# Design review: a minibinder for diphthamide biosynthesis protein 2

Target, diphthamide biosynthesis protein 2 from Mesangiospermae (possibly a single domain): MKHLYAVRYDTAANQFSRDVSHLMKILRRRYYLVEKAKDANIVGILVGTLGVAGYLDIIEQMKNLIKTAGKKSYTLVMGRPNSAKLANFPECEVFVYVSCAQTALLDSKEFLAPVITPFEAVLAFSR

Starting binder, 65 residues: MPKYLSAREALERLDKAEAEGNDLHYIFVSDDGNIYVPEDAEEQAEFIKAAEIDPNGYPEWAKKQ

Here is the predicted structure of the unmutated complex.
Amino acid sequence: MKHLYAVRYDTAANQFSRDVSHLMKILRRRYYLVEKAKDANIVGILVGTLGVAGYLDIIEQMKNLIKTAGKKSYTLVMGRPNSAKLANFPECEVFVYVSCAQTALLDSKEFLAPVITPFEAVLAFSR
Amino acid sequence: MPKYLSAREALERLDKAEAEGNDLHYIFVSDDGNIYVPEDAEEQAEFIKAAEIDPNGYPEWAKKQ
């Protein structure tokens, strides 16, 4: 009885520790990308779809945020971004991906270029 | 008839439009890697409308140009 509880408890504790370690790695990467964006001079704004209400307003907000930070932006309409499409624009040192559900995709290693969310752009460029 | 551009040409086109006060703001990139900048604000509006319904963000008619 105690043996079964101890094994079950130890397994749950080990899974929790691995989950925390994984989350910390993800957070360190997001923090690194925000810091990298602060140093960028040229920012690409990635737009996959314009069929979601409010996306044009978000794009304009990002353009104004970037301009106020003293940076240049270009707005790139490319559907689902991938490393090949982004590689065409080496002038863009960081990309802001305008989408409503993208954090997990940004951490999937599908992008070789630095790609951040609009929230992360606010963190990077408001200062 | 849209002319496909290099990425550098597309960036230069938008820089020029900004300097001249033209209302051109978007670069369109197809899944095939073709790059296009609309000729004027009316064509840009047509591309934006097409991008609203195309999950790849590039109008099908531009692929066949």
């Amino acid at each position: 009885m105690k043996h079964l509880y101890a094994v079950r408890y130890d397994t749950a504790a080990n899974q929790f520790s691995r989950d925390v370690s994984h989350l910390m790695k993800i957070l360190r990467r997001r923090y690194y990308l925000v810091e990298k964006a602060k140093d960028a001079n040229i920012v690409g704004i990635l737009v996959g779809t314009l069929g979601v209400a409010g996306y044009l307003d978000i794009i304009e907000q990002m353009k104004n945020l970037i301009k106020t930070a003293g940076k240049k932006s270009y707005t790139l309409v490319m559907g689902r971004p991938n490393s090949a499409k982004l590689a065409n624009f080496p002038e863009c040192e960081v990309f802001v991906y305008v989408s409503c559900a993208q954090t997990a995709l940004l951490d999937s290693k599908e992008f070789l270029a630095p790609v951040i969310t609009p929230f992360e752009a606010v963190l990077a460029f408001s200062r | 008839m849209p002319k496909y551009l290099s990425a550098r040409e597309a960036l230069e086109r938008l820089d020029k439009a900004e300097a001249e006060g033209n209302d051109l703001h978007y670069i369109f990139v197809s899944d095939d890697g073709n790059i296009y900048v609309p000729e004027d604000a009316e064509e840009q509006a047509e591309f934006i409308k097409a991008a609203e319904i195309d999950p790849n963000g590039y109008p099908e008619w531009a692929k066949k140009q």

The site centres on a target strand, where Thr75 and Val77 form backbone hydrogen bonds with the binder's first strand at Ile27 and Val29. The binder's first helix lies against target Lys72, Tyr74, Phe89 and Glu91, while its second helix meets a target loop at Leu50 and Gly51.

All structures and binding effects described here are computed, not measured. Each round mutates the parent, meaning the best design so far, and mutation labels always refer to the binder.

## 1. G33S+I35Y+E52F

G33S+I35Y+E52F is expected to weaken binding greatly. In the binder's second strand, Tyr35 keeps the isoleucine's contact with target Phe89 and adds a hydrogen bond to Asn88, while binder Ser33 stays peripheral. Binder Phe52 touches target Gly51 but loses Leu50, which also trades binder Ile48 for Tyr26 and Phe28. The added aromatic bulk may disturb the fit, though no single mutation can be blamed. The starting design remains the parent.

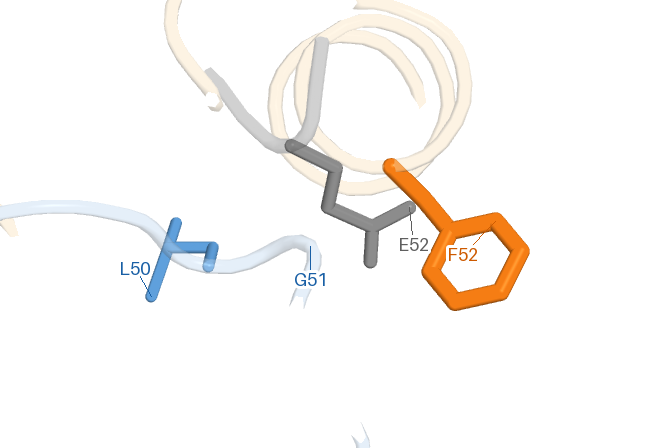
E52F beside target Leu50 and Gly51, with the old side chain in gray, the new one in orange and target residues in blue. Each close-up shows one of several predicted models, with close polar atoms joined by dashes; the text counts only contacts that most of the models share.

## 2. Y26N+A51I

The Y26N+A51I variant is predicted to associate less readily than the parent and is dropped. Binder Asn26 still meets target Thr75 and Val77, but offers less nonpolar surface than tyrosine. In the second helix, Ile51 reaches target Thr49 and Val52, while binder Ile48 and Glu52 lose their hold on target Leu50. Either the missing ring or the rearranged helix contacts could account for the decline.

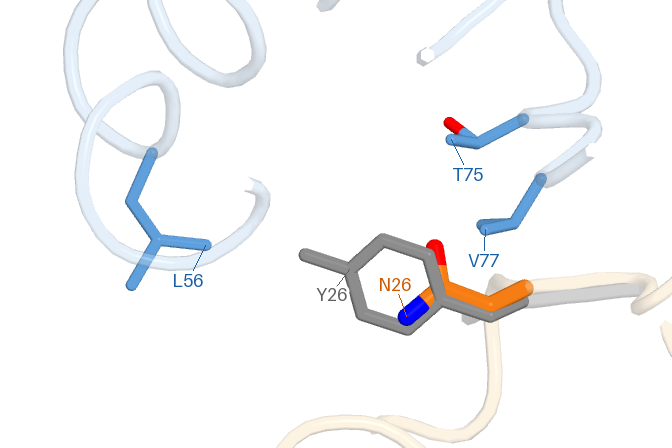
Y26N with target Leu56, Thr75 and Val77.

## 3. L11I

With L11I in place, the modelled binder plausibly binds about as well as before. This first-helix position still rests against target Tyr74 and Glu91 but no longer against Phe89, suggesting that either aliphatic shape serves here. The parent is unchanged.

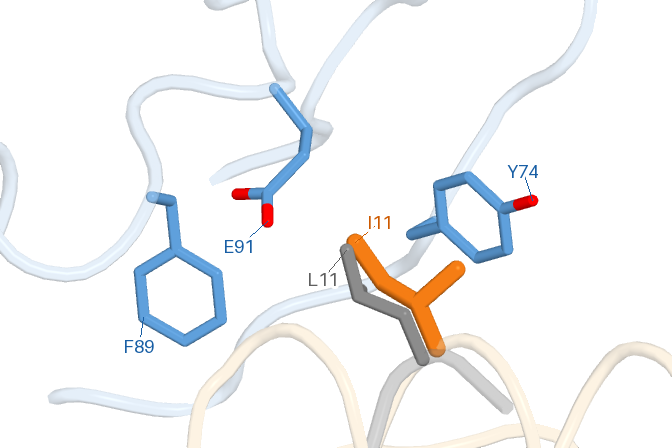
L11I with target Tyr74, Phe89 and Glu91.

## 4. D15F+Y26F+I27V

The D15F+Y26F+I27V form is predicted to grip the target far less tightly and is discarded. It has no reliable bound arrangement, so its new contacts are unknown. Phenylalanine cannot reproduce binder Asp15's salt bridge to target Lys72 or its hydrogen bond to Tyr74. The other mutations remove a hydroxyl near the target strand and shorten a side chain that meets target Leu76 and Phe89. Any of these could contribute.

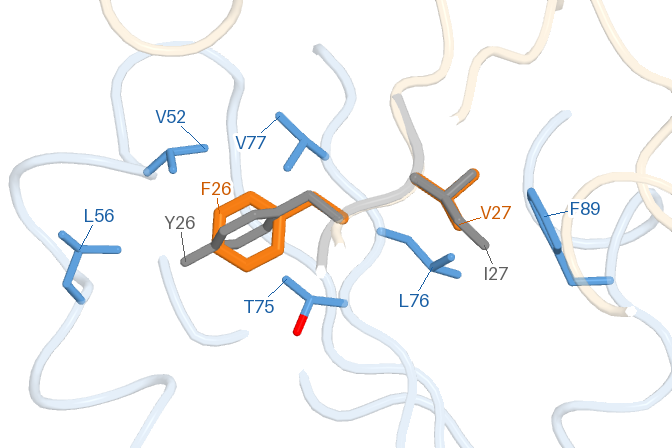
I27V and Y26F with target Val52, Leu56, Thr75, Leu76, Val77 and Phe89.

## 5. A7W+I48V+D54T

In a word, the prediction for A7W+I48V+D54T is worse. Where binder Ala7 meets only target Phe89, tryptophan spreads across Asn88 to Glu91, and binder Arg8 gains a salt bridge to that glutamate. Binder Val48 retains target Leu50, and binder position 54 stays off the interface. The added contacts do not explain the loss, though crowding by the indole or thinner packing by valine might. The parent stays.

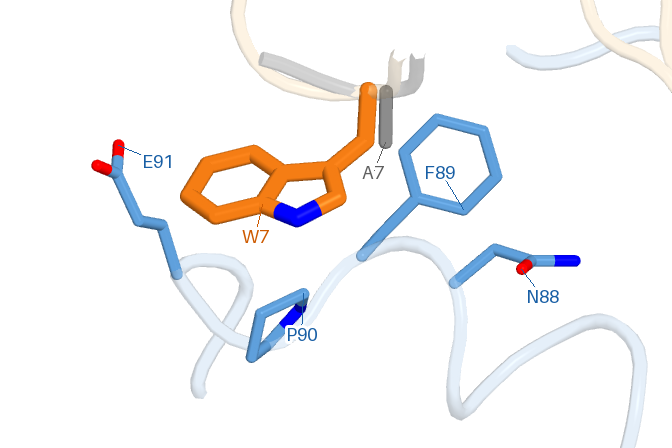
A7W with target Asn88, Phe89, Pro90 and Glu91.

## 6. R8Y+G57M

R8Y+G57M is expected to leave binding roughly as is, and is not kept. Binder Tyr8, like the arginine, only grazes target Glu91, and the new loop methionine finds no lasting partner. The binder does shift: its second helix gives up target Leu50 and Gly51 for Thr49 and Val52, which suggests that this target loop accepts more than one packing arrangement.

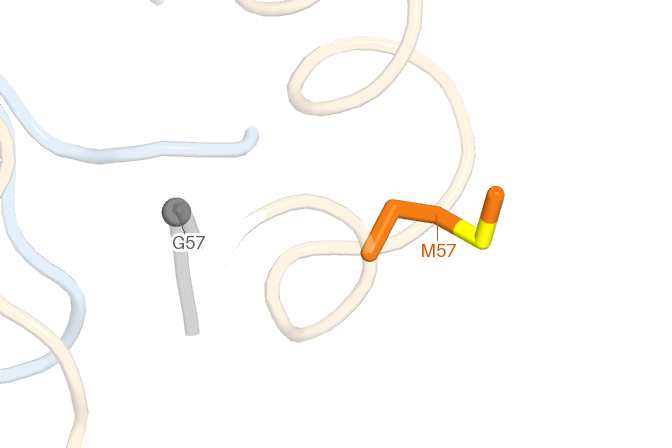
G57M, with the old binder overlaid on the new pose and no target residue near enough to draw.

## 7. S30N

The S30N variant is predicted to associate about as readily as the parent. Both side chains, on the binder's first strand, merely brush target Lys85. A backbone hydrogen bond appears between binder Pro55 and target Gly79 without evident benefit, and the parent keeps its serine.

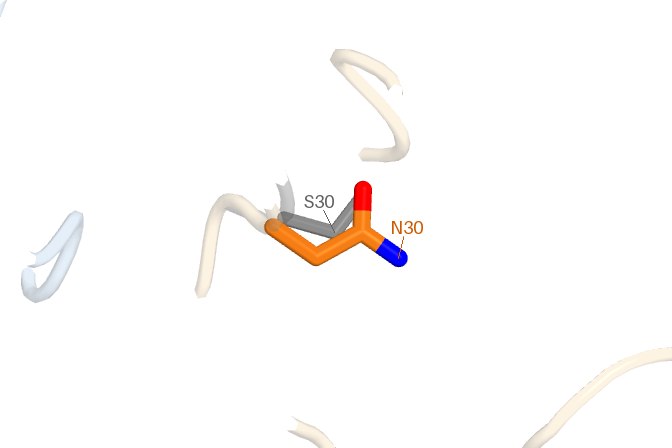
S30N, with no target residue within drawing range.

## 8. S6T+H25N+I35S

With S6T+H25N+I35S, computed binding is much the same. Binder Asn25 replaces the histidine's marginal contacts with hydrogen bonds to target Lys63 and the Thr75 backbone. Binder Ser35, however, largely loses the isoleucine's packing against target Phe89, and binder Thr6 stays clear of the target. A polar gain may offset a hydrophobic loss. None is carried forward.

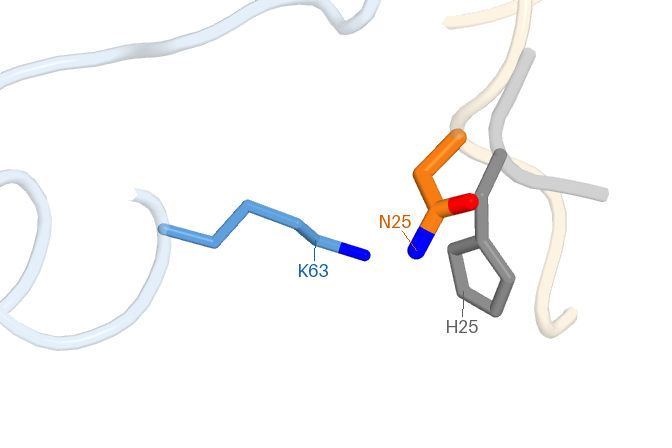
H25N with target Lys63.

## 9. I35V+P55S

The I35V+P55S form is modelled to grip about as tightly as the parent, which it does not replace. Binder Val35 still reaches target Phe89, so a smaller branched side chain seems adequate. Binder Ser55 skims target Thr49 where proline skims Gly48 and Gly79. The salt bridge from binder Arg8 to target Glu91 appears again, with no net gain.

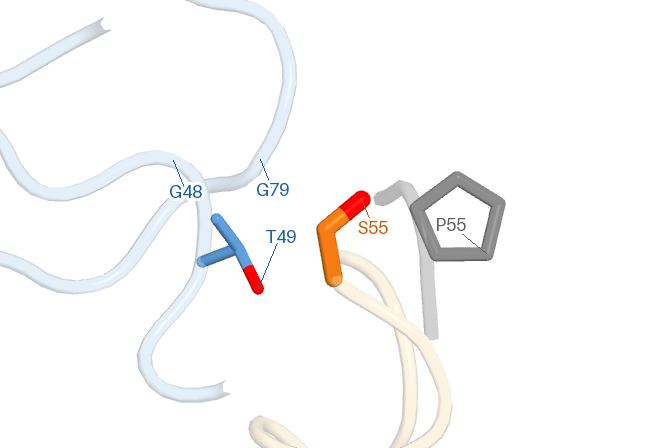
P55S with target Gly48, Thr49 and Gly79.

## 10. D15Q

The short verdict on D15Q is far worse predicted binding, and the variant cannot be placed on the target with confidence. In the parent, Asp15 ties the first helix to target Lys72 through a salt bridge and to Tyr74 through a hydrogen bond and packing. Glutamine is neutral and longer, so the charge, the reach or both probably matter. Losing this aspartate could also be enough to explain round 4. The binder keeps Asp15.

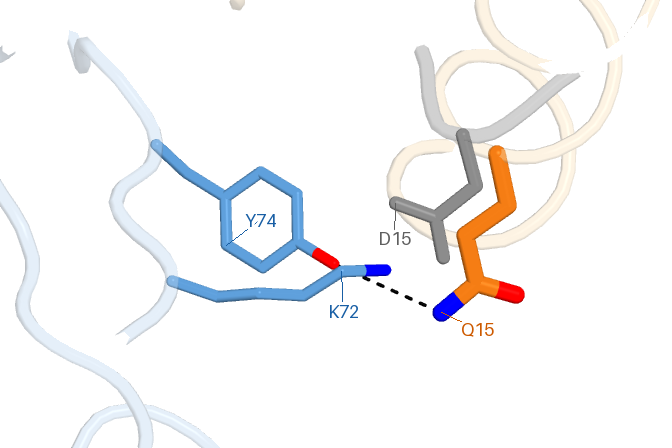
D15Q with target Lys72 and Tyr74.

## 11. E52S+P55I+N56Q

E52S+P55I+N56Q is expected to make little difference to binding. Binder Ser52 swaps the glutamate's packing against target Leu50 and Gly51 for a hydrogen bond to the Leu50 backbone. In the following binder loop, Ile55 stays marginal and Gln56 has no steady partner. New contacts from binder Ala51 to target Leu50, and from binder Tyr58 to target Met78, may compensate. The parent stands.

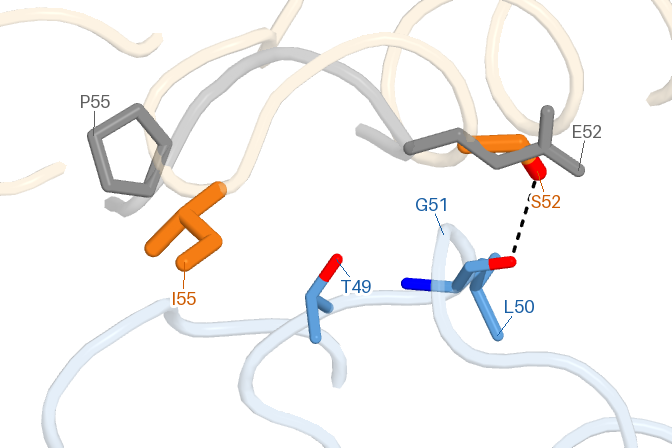
E52S and P55I with target Thr49, Leu50 and Gly51.

## 12. A7G+L11I

The A7G+L11I variant is predicted to associate more readily and becomes the parent. Without the alanine methyl that rests on target Phe89, binder Gly7 only grazes that ring and target Asn88. Binder Ile11 meets target Tyr74, Phe89 and Glu91, as leucine does. Since L11I alone is neutral in round 3, the gain seems to need glycine, alone or paired with isoleucine. The extra room may let the first helix settle more comfortably.

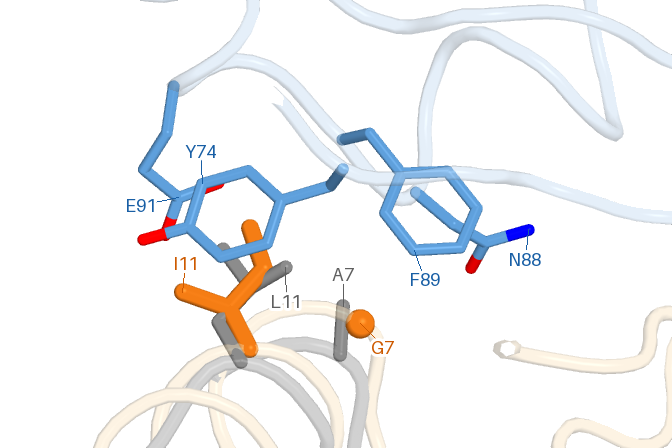
L11I and A7G with target Tyr74, Asn88, Phe89 and Glu91.

## 13. S30N

With S30N on the new parent, the binder plausibly binds no differently, according to the prediction. Asparagine again makes only the serine's glancing contact with target Lys85, in agreement with round 7. The mutation is not adopted here.

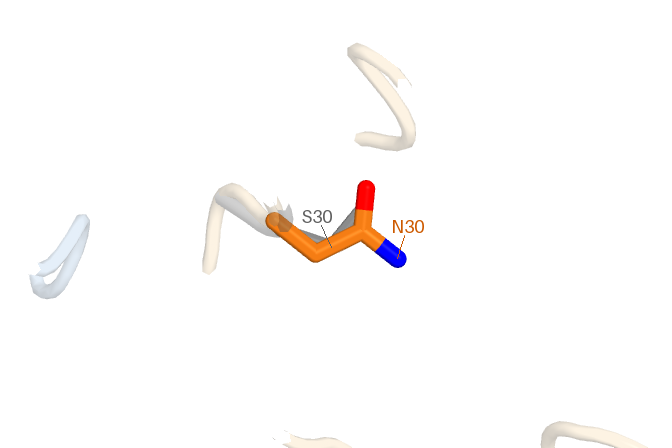
S30N, with no target residue close enough to show.

## 14. M1P+H25K+S30N

The M1P+H25K+S30N form is predicted to grip more tightly, and all three mutations join the parent. The contacts do not explain why. Binder Pro1, like methionine, has no stable target contact, and Asn30 still only brushes target Lys85. Binder Lys25 keeps a faint contact with target Thr75 and loses the one with Lys63. S30N alone is neutral, which points to the other mutations or to a combined effect.

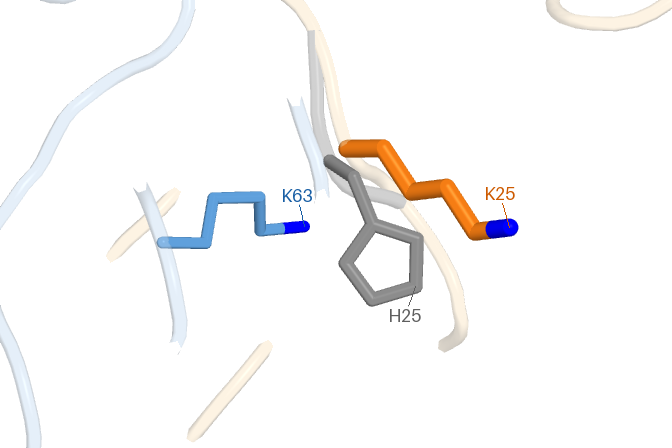
H25K with target Lys63.

## 15. A41E

In a word, the computed effect of A41E is neutral. Neither alanine nor glutamate at this second-helix position engages the target, which probably explains why the added charge is tolerated. The parent retains alanine.

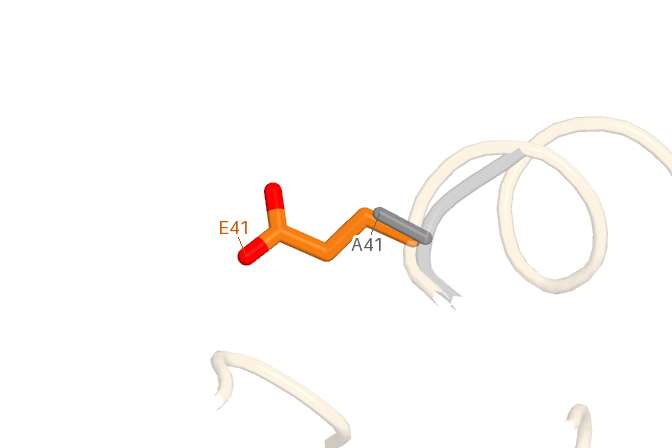
A41E, with no target residue nearby to draw.

## 16. Y58F

Y58F is expected to improve binding and is carried forward. Neither ring makes steady contact with the target in this comparison, but nearby binder Asn56 gains a hydrogen bond to the backbone of target Arg80. The benefit is probably indirect: removing the hydroxyl may change how the binder loop sits.

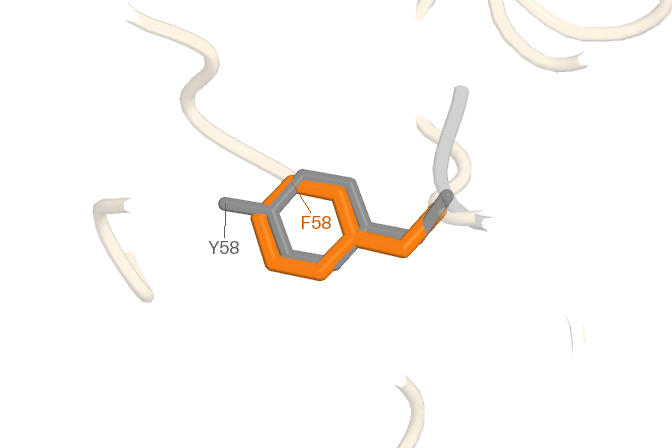
Y58F, with no target residue near enough to include.

## 17. N30Q+I35W

The N30Q+I35W variant is predicted to associate far less readily and is dropped. Binder Gln30 remains at the fringe of target Lys85. Binder Trp35 meets target Asn88 and Phe89 just as isoleucine does, but binder Val29 loses its contact with that phenylalanine. The indole may crowd this hydrophobic patch. That reading fits the loss with tyrosine and the tolerance of valine and serine, although position 35 is never mutated alone.

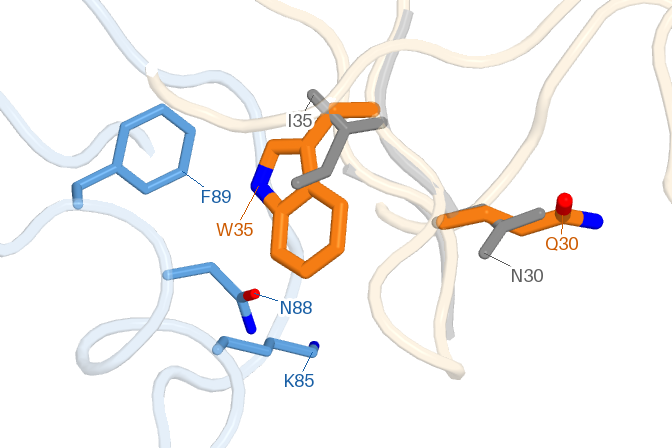
I35W and N30Q with target Lys85, Asn88 and Phe89.

## 18. F28W+P55N

With F28W+P55N in place, modelled binding is about the same, and the parent is retained. Binder Trp28 covers target Val77 as phenylalanine does, while binder Asn55 loosens the proline's contact with target Thr49. Binder Tyr26 gains target Leu50, but binder Leu14 leaves target Tyr74 and the hydrogen bond to target Arg80 disappears. These changes may balance, and that bond does not appear indispensable.

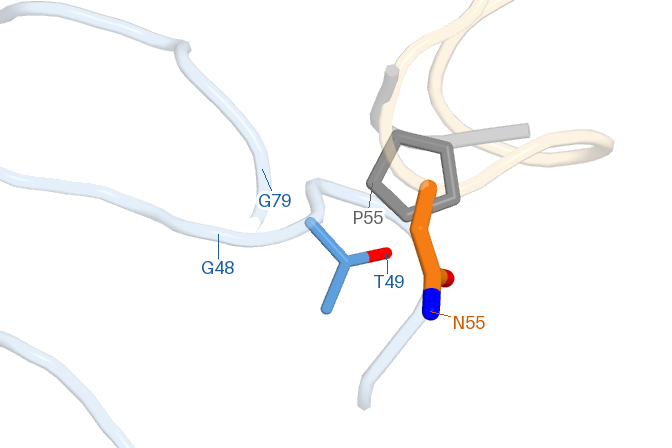
P55N with target Gly48, Thr49 and Gly79.

## The resulting design

The best design is the round 16 variant, M1P+A7G+L11I+H25K+S30N+Y58F. It is predicted to bind far better than the start, with a confidently modelled interface.

Final sequence: PPKYLSGREAIERLDKAEAEGNDLKYIFVNDDGNIYVPEDAEEQAEFIKAAEIDPNGFPEWAKKQ

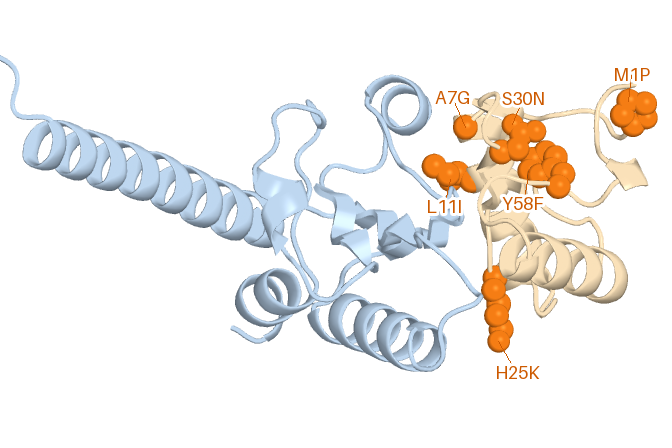
The whole final complex, with the target in pale blue, the binder in pale orange and side chains that differ from the start as orange spheres.

## What this target wants from a binder

The predictions favor a binder strand that pairs with the backbone of target Thr75 and Val77. Branched hydrophobic side chains at binder positions 27 and 29 cover target Leu76, Met78 and Phe89, and aromatics at binder positions 26 and 28 lie over target Val77.

The clearest preference is for binder Asp15, a short acidic side chain facing target Lys72 and Tyr74; both variants that replace it fare far worse in prediction. Binder Glu18, Asp31 and Arg8 form further salt bridges to target Lys72, Lys85 and Glu91, respectively, though the first two are untested and the arginine seems replaceable. Aliphatic binder residues Ile11 and Leu14 complete the packing on target Tyr74.

Around target Phe89, the predictions favor modest size: binder Gly7 together with Ile11, and isoleucine or valine at position 35. The second helix has more latitude against the target's Leu50 loop, and binder position 58 does better with phenylalanine than tyrosine despite lacking direct contact. The changes to avoid are replacing binder Asp15 and, on the less direct evidence of combined mutations, introducing Y26N+A51I or placing large aromatics at binder positions 7 and 35.